Researcher: The surface this binder covers is mostly helical, with a short stretch of loop, and it belongs to a bacterial EF-hand domain-containing protein.

The target sequence is: MAKREFKNKRIKVIVKNIADDFRYSQDMGEYALLFYKADGDGMISGAQIDKMLEYVTTGLEELSKNIEWREEFLKDNAGIDEIKMLTNMKIIEEEYIELRNFLTK

The starting minibinder, 91 residues long, is: MEKILSSEESKALLEDFEIKASYYLKLISEAAKKKNAEHFFQAVRELEKLFKETQKKMSNSEDPEVEQKFLRAKYRTEQEMIKKIAKKLAS

The two are predicted to dock like this:
Amino acid sequence: MAKREFKNKRIKVIVKNIADDFRYSQDMGEYALLFYKADGDGMISGAQIDKMLEYVTTGLEELSKNIEWREEFLKDNAGIDEIKMLTNMKIIEEEYIELRNFLTK
Amino acid sequence: MEKILSSEESKALLEDFEIKASYYLKLISEAAKKKNAEHFFQAVRELEKLFKETQKKMSNSEDPEVEQKFLRAKYRTEQEMIKKIAKKLAS
């Protein structure tokens, strides 16, 4: 049986959002398949926790660097579209942090 | 001038973006395999044009949930495009 059910409704939403990100690109790689299964099951097995944590940790490092670069590059000169994208990236960053915390408990 | 998009129109635009973005990413990959730089960068330019045109329309969406889904899809597509460009330049 899976090691952890997504008891928290928020974690379910985060897993679904990431799975949807993969669905939009029609990705069939190992991480995509992992998130599709977790989304469908509403839970994650112990064997899959390490792989999901690997994806989220690597993605968070990349995303945080991209956010820092955009903030420094844009400073006070951002137009509305750049601000919207930066806000979206910070929402994704928060999702990754929350999921990582869930996976490391 | 700038038309306000209903939720239904926003969803249709997102779906159209996803189809076209997937198509242009495929053209980029195929051009890389054929080592056809002209077709490669032409497809990149078309994808960048798609990003700009779609975001301009989505900025007037009355459905913030769909607009957020679009921004997520665009960011992911941009990262895939950047990886393909970096791979081409490294070869």

Modeller: All structures and outcomes here come from computation rather than experiment. I mark target residues as such; all others are the binder's. Each round compares a variant with the incumbent, the best design so far.

Researcher: Does tryptophan in place of Ser59, with tyrosine in place of Glu80, reduce predicted binding?

Modeller: Yes, predicted binding falls. Ser59, in helix 2, hydrogen-bonds through its backbone to target Lys84, while Glu80, in helix 3, has no lasting contact. The variant cannot be placed reliably. Added bulk may be responsible, but neither mutation can be singled out.

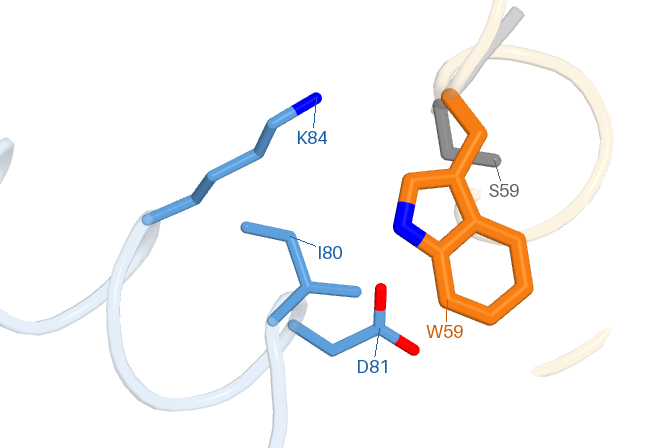
Tryptophan in place of Ser59 near target Asp81 and Lys84, with the old side chain gray, the new orange and target residues blue. These views use one predicted model apiece and draw its polar contacts as dashes; the text goes by what most predictions agree on, which may be fewer bonds.

Researcher: Does arginine in place of Gln55 gain or lose modelled affinity?

Modeller: It loses a great deal of modelled affinity. Gln55, in helix 2, rests against target Asp81 and hydrogen-bonds to its backbone. Arginine might seem a natural partner for aspartate, but no dependable arrangement emerges, perhaps because the site suits a shorter, neutral amide.

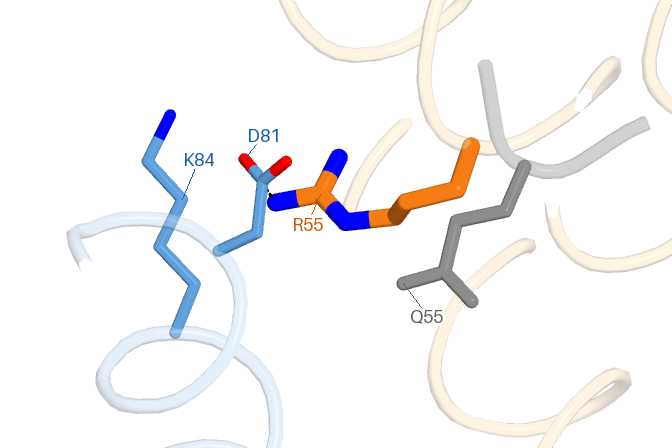
Arginine in place of Gln55, near target Asp81 and Lys84.

Researcher: Should I expect asparagine in place of Ser59 to leave binding intact, or change it?

Modeller: Expect a large change for the better; this becomes the incumbent. Where serine offered just a backbone hydrogen bond, Asn59 hydrogen-bonds to target Asp81 and Lys84 and lies against that lysine. An amide both donates and accepts hydrogen bonds, which probably suits this acidic and basic pair.

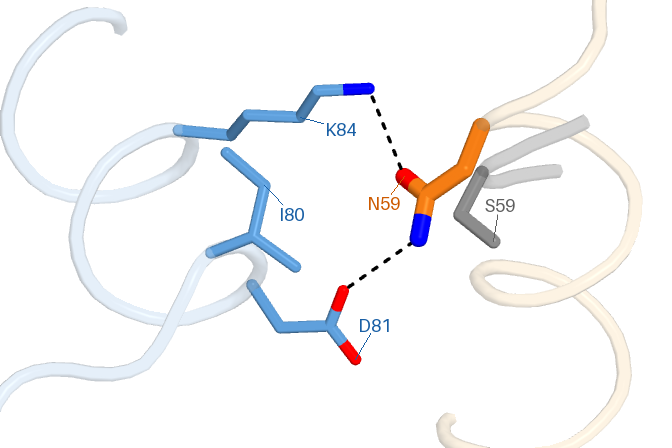
Asparagine in place of Ser59, near target Asp81 and Lys84.

Researcher: Does alanine in place of Leu71, with aspartate in place of Glu78, strengthen predicted binding?

Modeller: No, predicted binding weakens sharply. In helix 3, Leu71 nestles against target Lys84, Met85 and Asn88, and Glu78 forms a salt bridge with target Arg70. Both replacements are shorter and may fail to reach, though the variant's position is too uncertain to tell.

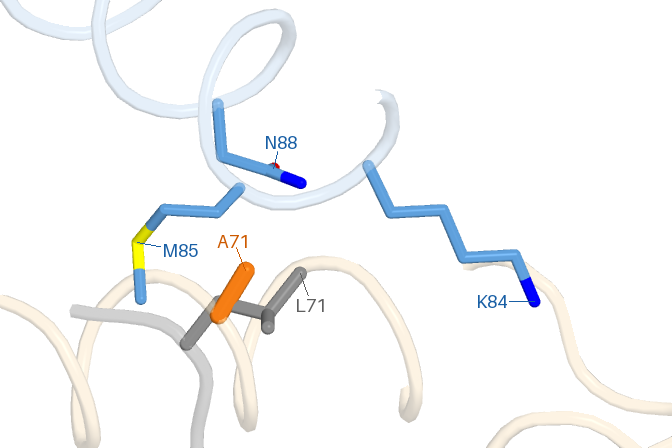
Alanine in place of Leu71, near target Lys84, Met85 and Asn88.

Researcher: Suppose we have histidine in place of Gln68 and valine in place of Leu71. Is the binder predicted to be poorer?

Modeller: Yes, it is predicted to be far poorer. Position 68, in helix 3, trades a hydrogen bond to target Asn88 for contact with target Ile91. Val71 keeps leucine's neighbours but loses the backbone hydrogen bond to target Asn88, and Tyr75 loses its bond to target Asn66. These polar losses may together explain the drop.

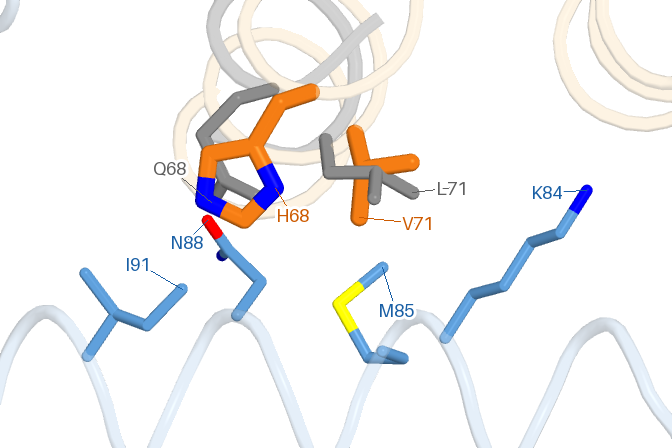
Valine in place of Leu71 and histidine in place of Gln68, near target Met85, Asn88 and Ile91.

Researcher: Does glutamate in place of Ser22, with phenylalanine in place of Arg76, reduce computed binding?

Modeller: No, computed binding increases, and both mutations carry forward. Arg76, in helix 3, touched only target Asp21; Phe76 also reaches target Tyr24 and Ile92, good company for a nonpolar ring. In helix 1, Glu22 finds no stable partner, but Glu18 gains a hydrogen bond to target Tyr24. The ring plausibly helps, although this round does not separate the mutations.

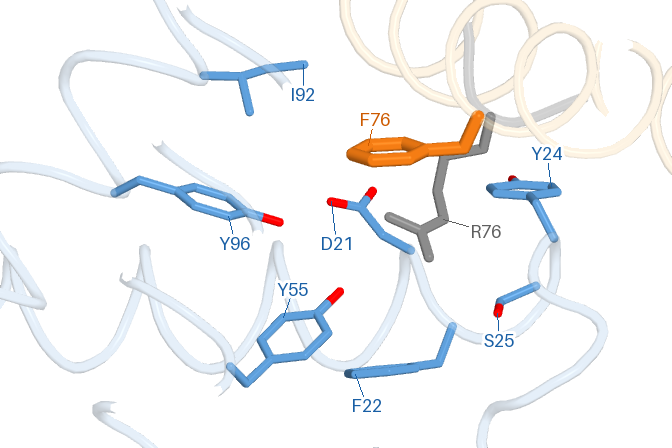
Phenylalanine in place of Arg76, near target Asp21, Tyr24 and Ile92.

Researcher: Explain whether tryptophan in place of Tyr75 gains or loses predicted affinity.

Modeller: It loses predicted affinity. Tyr75, in helix 3, lies against target Leu63, Met85 and Met89 and hydrogen-bonds to target Asn66. Tryptophan keeps the methionines but loses the leucine and the hydrogen bond. It also meets target Arg70, whose salt bridge with Glu78 disappears, suggesting that the larger ring intrudes.

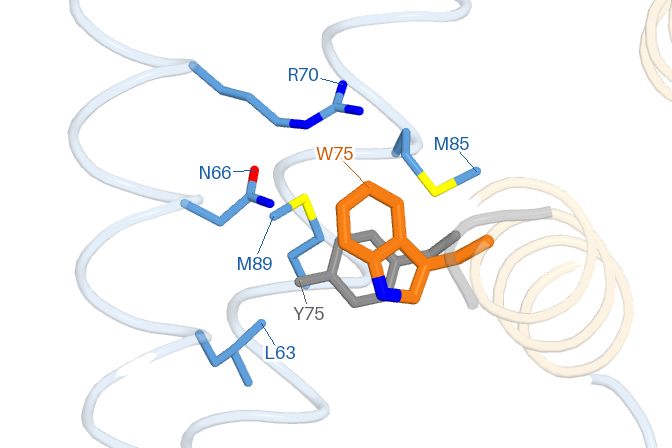
Tryptophan in place of Tyr75, near target Asn66, Arg70, Met85 and Met89.

Researcher: Should I expect serine in place of Leu25, with tyrosine in place of Arg72, to change binding?

Modeller: Expect it to be much worse. Leu25, in helix 1, only grazes target Gln26. Arg72, in helix 3, forms salt bridges with target Asp21 and Glu95 and lies along target Asn17 and Ile92. The variant finds no convincing fit, plausibly because tyrosine lacks that positive charge, though serine may contribute.

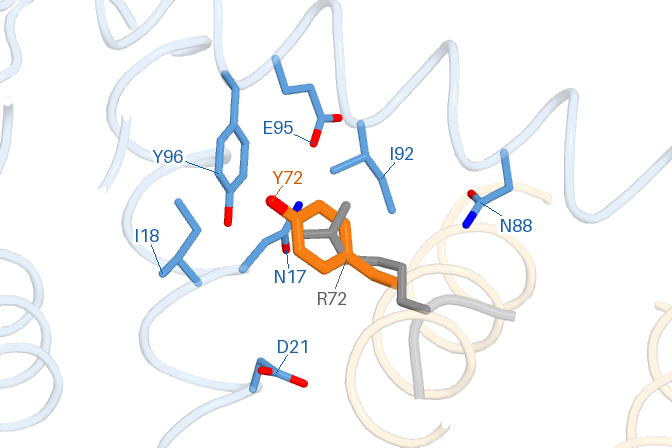
Tyrosine in place of Arg72, near target Asp21, Ile92 and Glu95.

Researcher: Does serine in place of Leu71, with lysine in place of Arg72, bring stronger modelled binding?

Modeller: No, modelled binding weakens greatly, and the complex is poorly defined. Lysine keeps the charge but lacks arginine's broad hydrogen-bonding head, while serine gives up leucine's nonpolar bulk. Either loss could account for it.

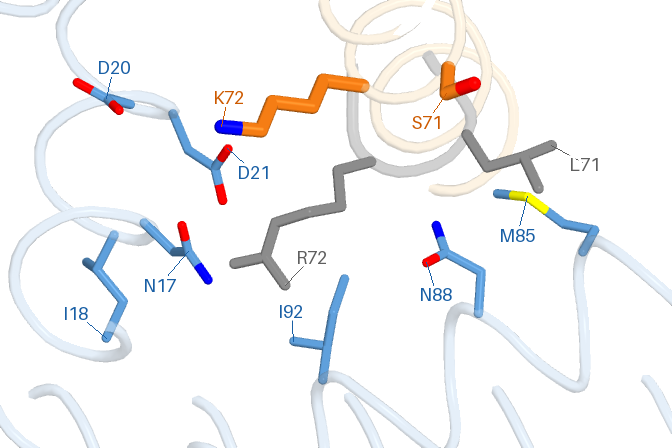
Lysine in place of Arg72 and serine in place of Leu71, near target Asp21, Met85 and Asn88.

Researcher: With arginine in place of Glu18 and phenylalanine in place of Leu71, would you expect a poorer binder?

Modeller: Yes, a poorer one is predicted. Glu18 has a salt bridge with target Arg23 and a hydrogen bond to target Tyr24. Arg18 loses both and brings like charges together, which is probably unfavorable. Phe71 touches the same residues as leucine, so its share is unclear.

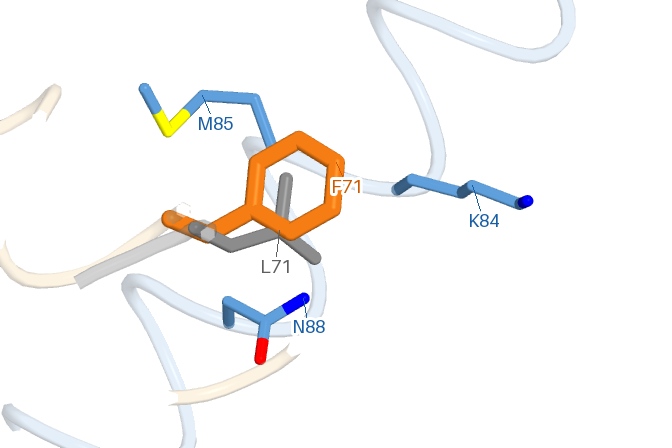
Phenylalanine in place of Leu71, near target Lys84, Met85 and Asn88.

Researcher: Does histidine in place of Gln55, with isoleucine in place of Arg72, reduce predicted binding?

Modeller: Yes, predicted binding drops steeply, with no trustworthy placement. Isoleucine cannot form salt bridges with target Asp21 and Glu95, and histidine may miss glutamine's bond to the backbone of target Asp81.

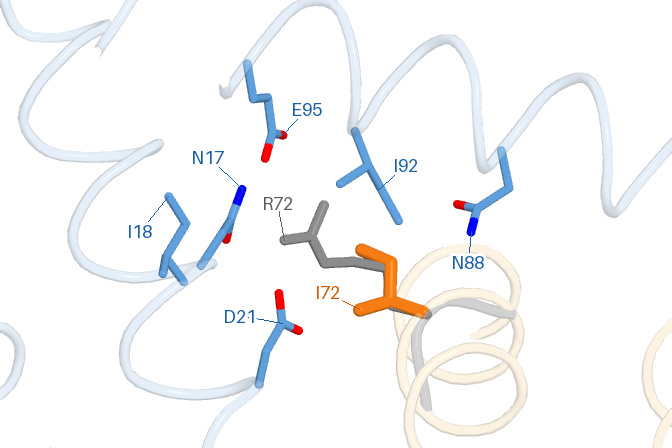
Isoleucine in place of Arg72, overlaid on the earlier design's pose, near target Asp21 and Glu95.

Researcher: Does alanine in place of Arg72, with aspartate in place of Glu80, gain or lose computed affinity?

Modeller: It loses computed affinity heavily. A methyl group can replace neither arginine's charge nor its reach, and aspartate may fall short of target Ser25, which Glu80 touches. Both are inferences, as the variant has no clear docking position.

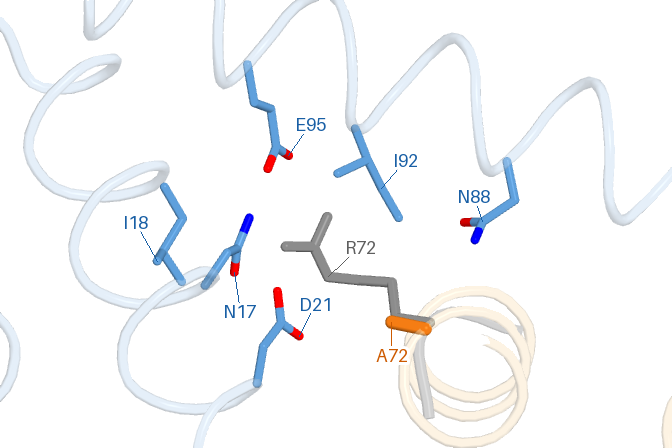
Alanine in place of Arg72, overlaid on the earlier design's pose, near target Asp21 and Glu95.

Researcher: Should I expect lysine in place of Glu18, with aspartate in place of Glu80, to leave binding intact?

Modeller: Expect a change for the worse. Lys18 stays against target Tyr24 but loses the hydrogen bond there and the salt bridge to target Arg23, while Asp80 lets go of target Ser25. New links from Glu22 to target Gln26 and from Lys83 to target Glu62 apparently do not compensate.

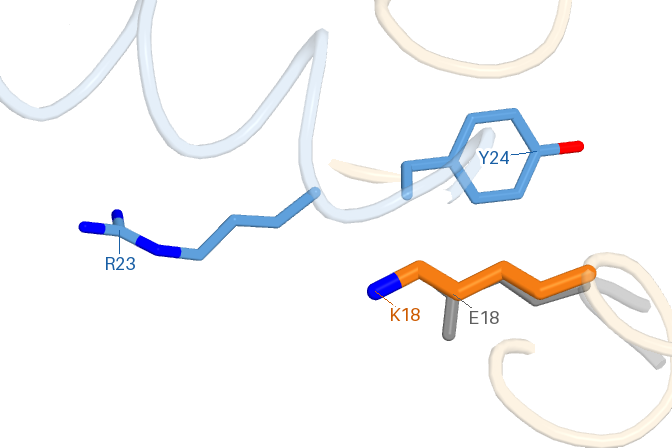
Lysine in place of Glu18, near target Arg23 and Tyr24.

Researcher: Does glutamine in place of Asn59, with methionine in place of Phe76, strengthen predicted binding?

Modeller: No, predicted binding weakens. The longer amide keeps the hydrogen bond to target Asp81 but loses target Lys84. Methionine retains target Asp21 and Ile92 but not target Tyr24. Either may fit less well, despite a new salt bridge from Glu22 to target Arg23.

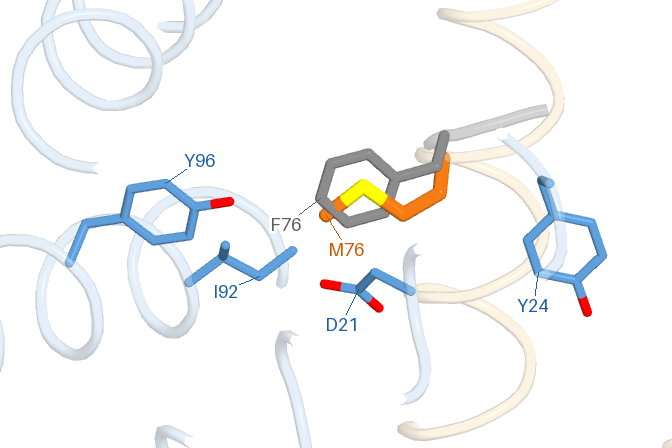
Methionine in place of Phe76, near target Asp21, Tyr24 and Ile92.

Researcher: Suppose tyrosine stands in place of Phe76. Is a poorer binder predicted?

Modeller: No, it is predicted to be about as good, and the incumbent stays. Both rings lie against target Asp21, Tyr24 and Ile92, so the hydroxyl seems tolerated without adding anything.

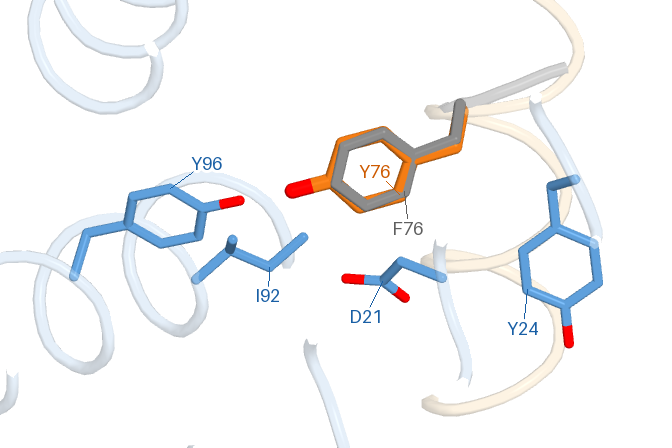
Tyrosine in place of Phe76, near target Asp21, Tyr24 and Ile92.

Researcher: Does asparagine in place of Ser6, with glycine in place of Glu80, reduce modelled binding?

Modeller: No, modelled binding increases, and both join the incumbent. Position 6, in a loop, has no persistent target contact either way. Gly80 only brushes target Ser25 and Phe76 leaves target Tyr24, but Lys83 gains a salt bridge with target Asp27. Removing a nearby negative charge may free that lysine, though neither mutation is assessed alone.

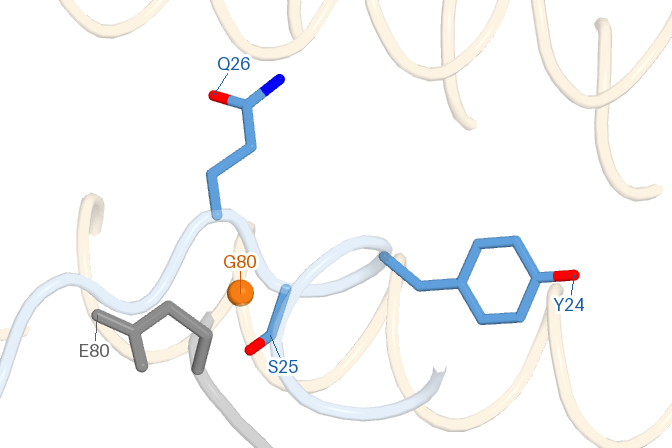
Glycine in place of Glu80, near target Tyr24, Ser25 and Gln26.

Researcher: Explain whether leucine in place of Glu18 gains or loses predicted affinity.

Modeller: Neither; predicted affinity is about the same, so Glu18 stays. Leucine gives up the hydrogen bond to target Tyr24 but still leans on that residue, and Phe76 regains contact with it. Nonpolar contact may offset the lost bond.

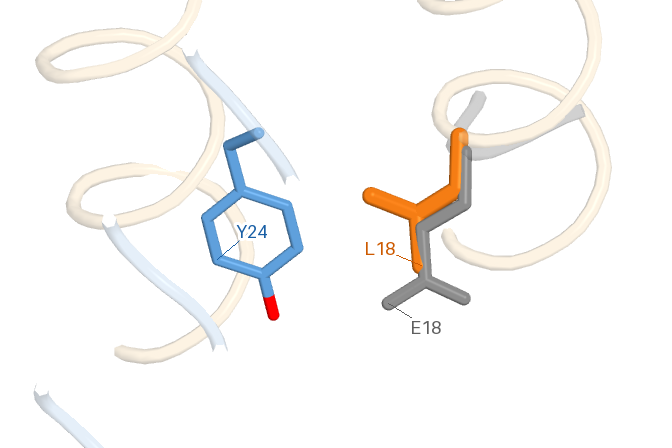
Leucine in place of Glu18, beside target Tyr24.

Researcher: Should I expect glutamine in place of Glu22, with asparagine in place of Arg72, to change binding?

Modeller: Expect a large change for the worse. Asn72 hydrogen-bonds to target Asn88, but the salt bridges to target Asp21 and Glu95 vanish and the binder shifts. Gln22 bonds to target Gln26 and the backbone of target Arg23, seemingly too little in return.

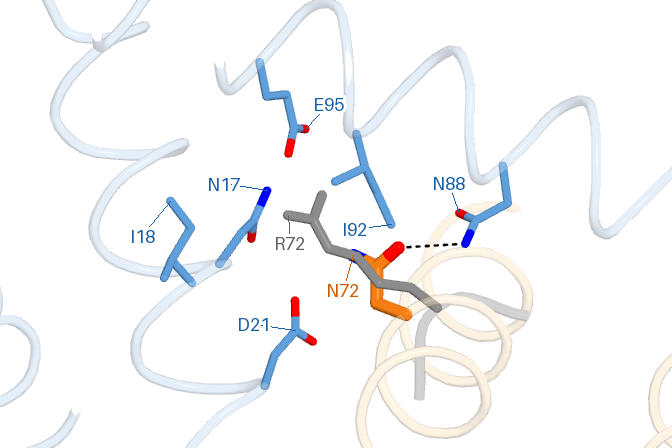
Asparagine in place of Arg72, near target Asp21, Asn88 and Glu95.

Researcher: Does isoleucine in place of Thr77 bring stronger computed binding?

Modeller: No, computed binding weakens. Thr77, in helix 3, only skims target Tyr24, whereas isoleucine settles against it. The contacts do not explain this result.

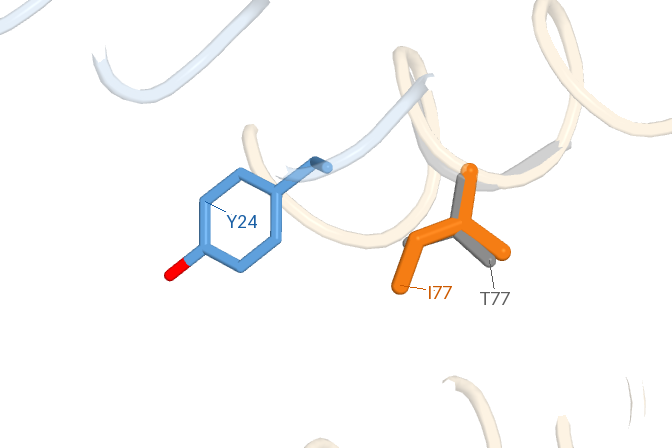
Isoleucine in place of Thr77, beside target Tyr24.

Researcher: Which design ranks best overall?

Modeller: The one with asparagine in place of both Ser6 and Ser59, glutamate in place of Ser22, phenylalanine in place of Arg76 and glycine in place of Glu80. It ranks far above the start, with a confidently predicted interface.

Its sequence is: MEKILNSEESKALLEDFEIKAEYYLKLISEAAKKKNAEHFFQAVRELEKLFKETQKKMNNSEDPEVEQKFLRAKYFTEQGMIKKIAKKLAS

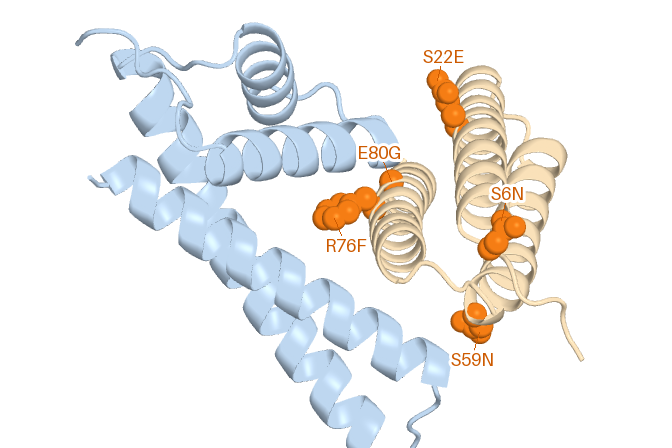
The whole final complex, with the target pale blue, the binder pale orange and side chains that differ from the start as orange spheres.

Researcher: What does this target want from a binder?

Modeller: The predictions favor an interface carried by helix 3. They prefer arginine at 72, bridging target Asp21 and Glu95, and leucine at 71, against target Lys84, Met85 and Asn88. Every variant replacing either ranks lower, though each carries a second mutation. They also favor tyrosine at 75, touching target Met85 and Met89 while bonding to target Asn66, and phenylalanine or tyrosine at 76, by target Ile92.

In helix 2, they favor Gln55 and the short amide of Asn59 around target Asp81 and Lys84. In helix 1, position 18 accepts glutamate or leucine against target Tyr24. Glycine at 80 fares well, at least alongside Asn6.

The predictions argue against arginine at 55, tryptophan at 75 and isoleucine at 77 and, more tentatively, against positive charge at 18, near target Arg23.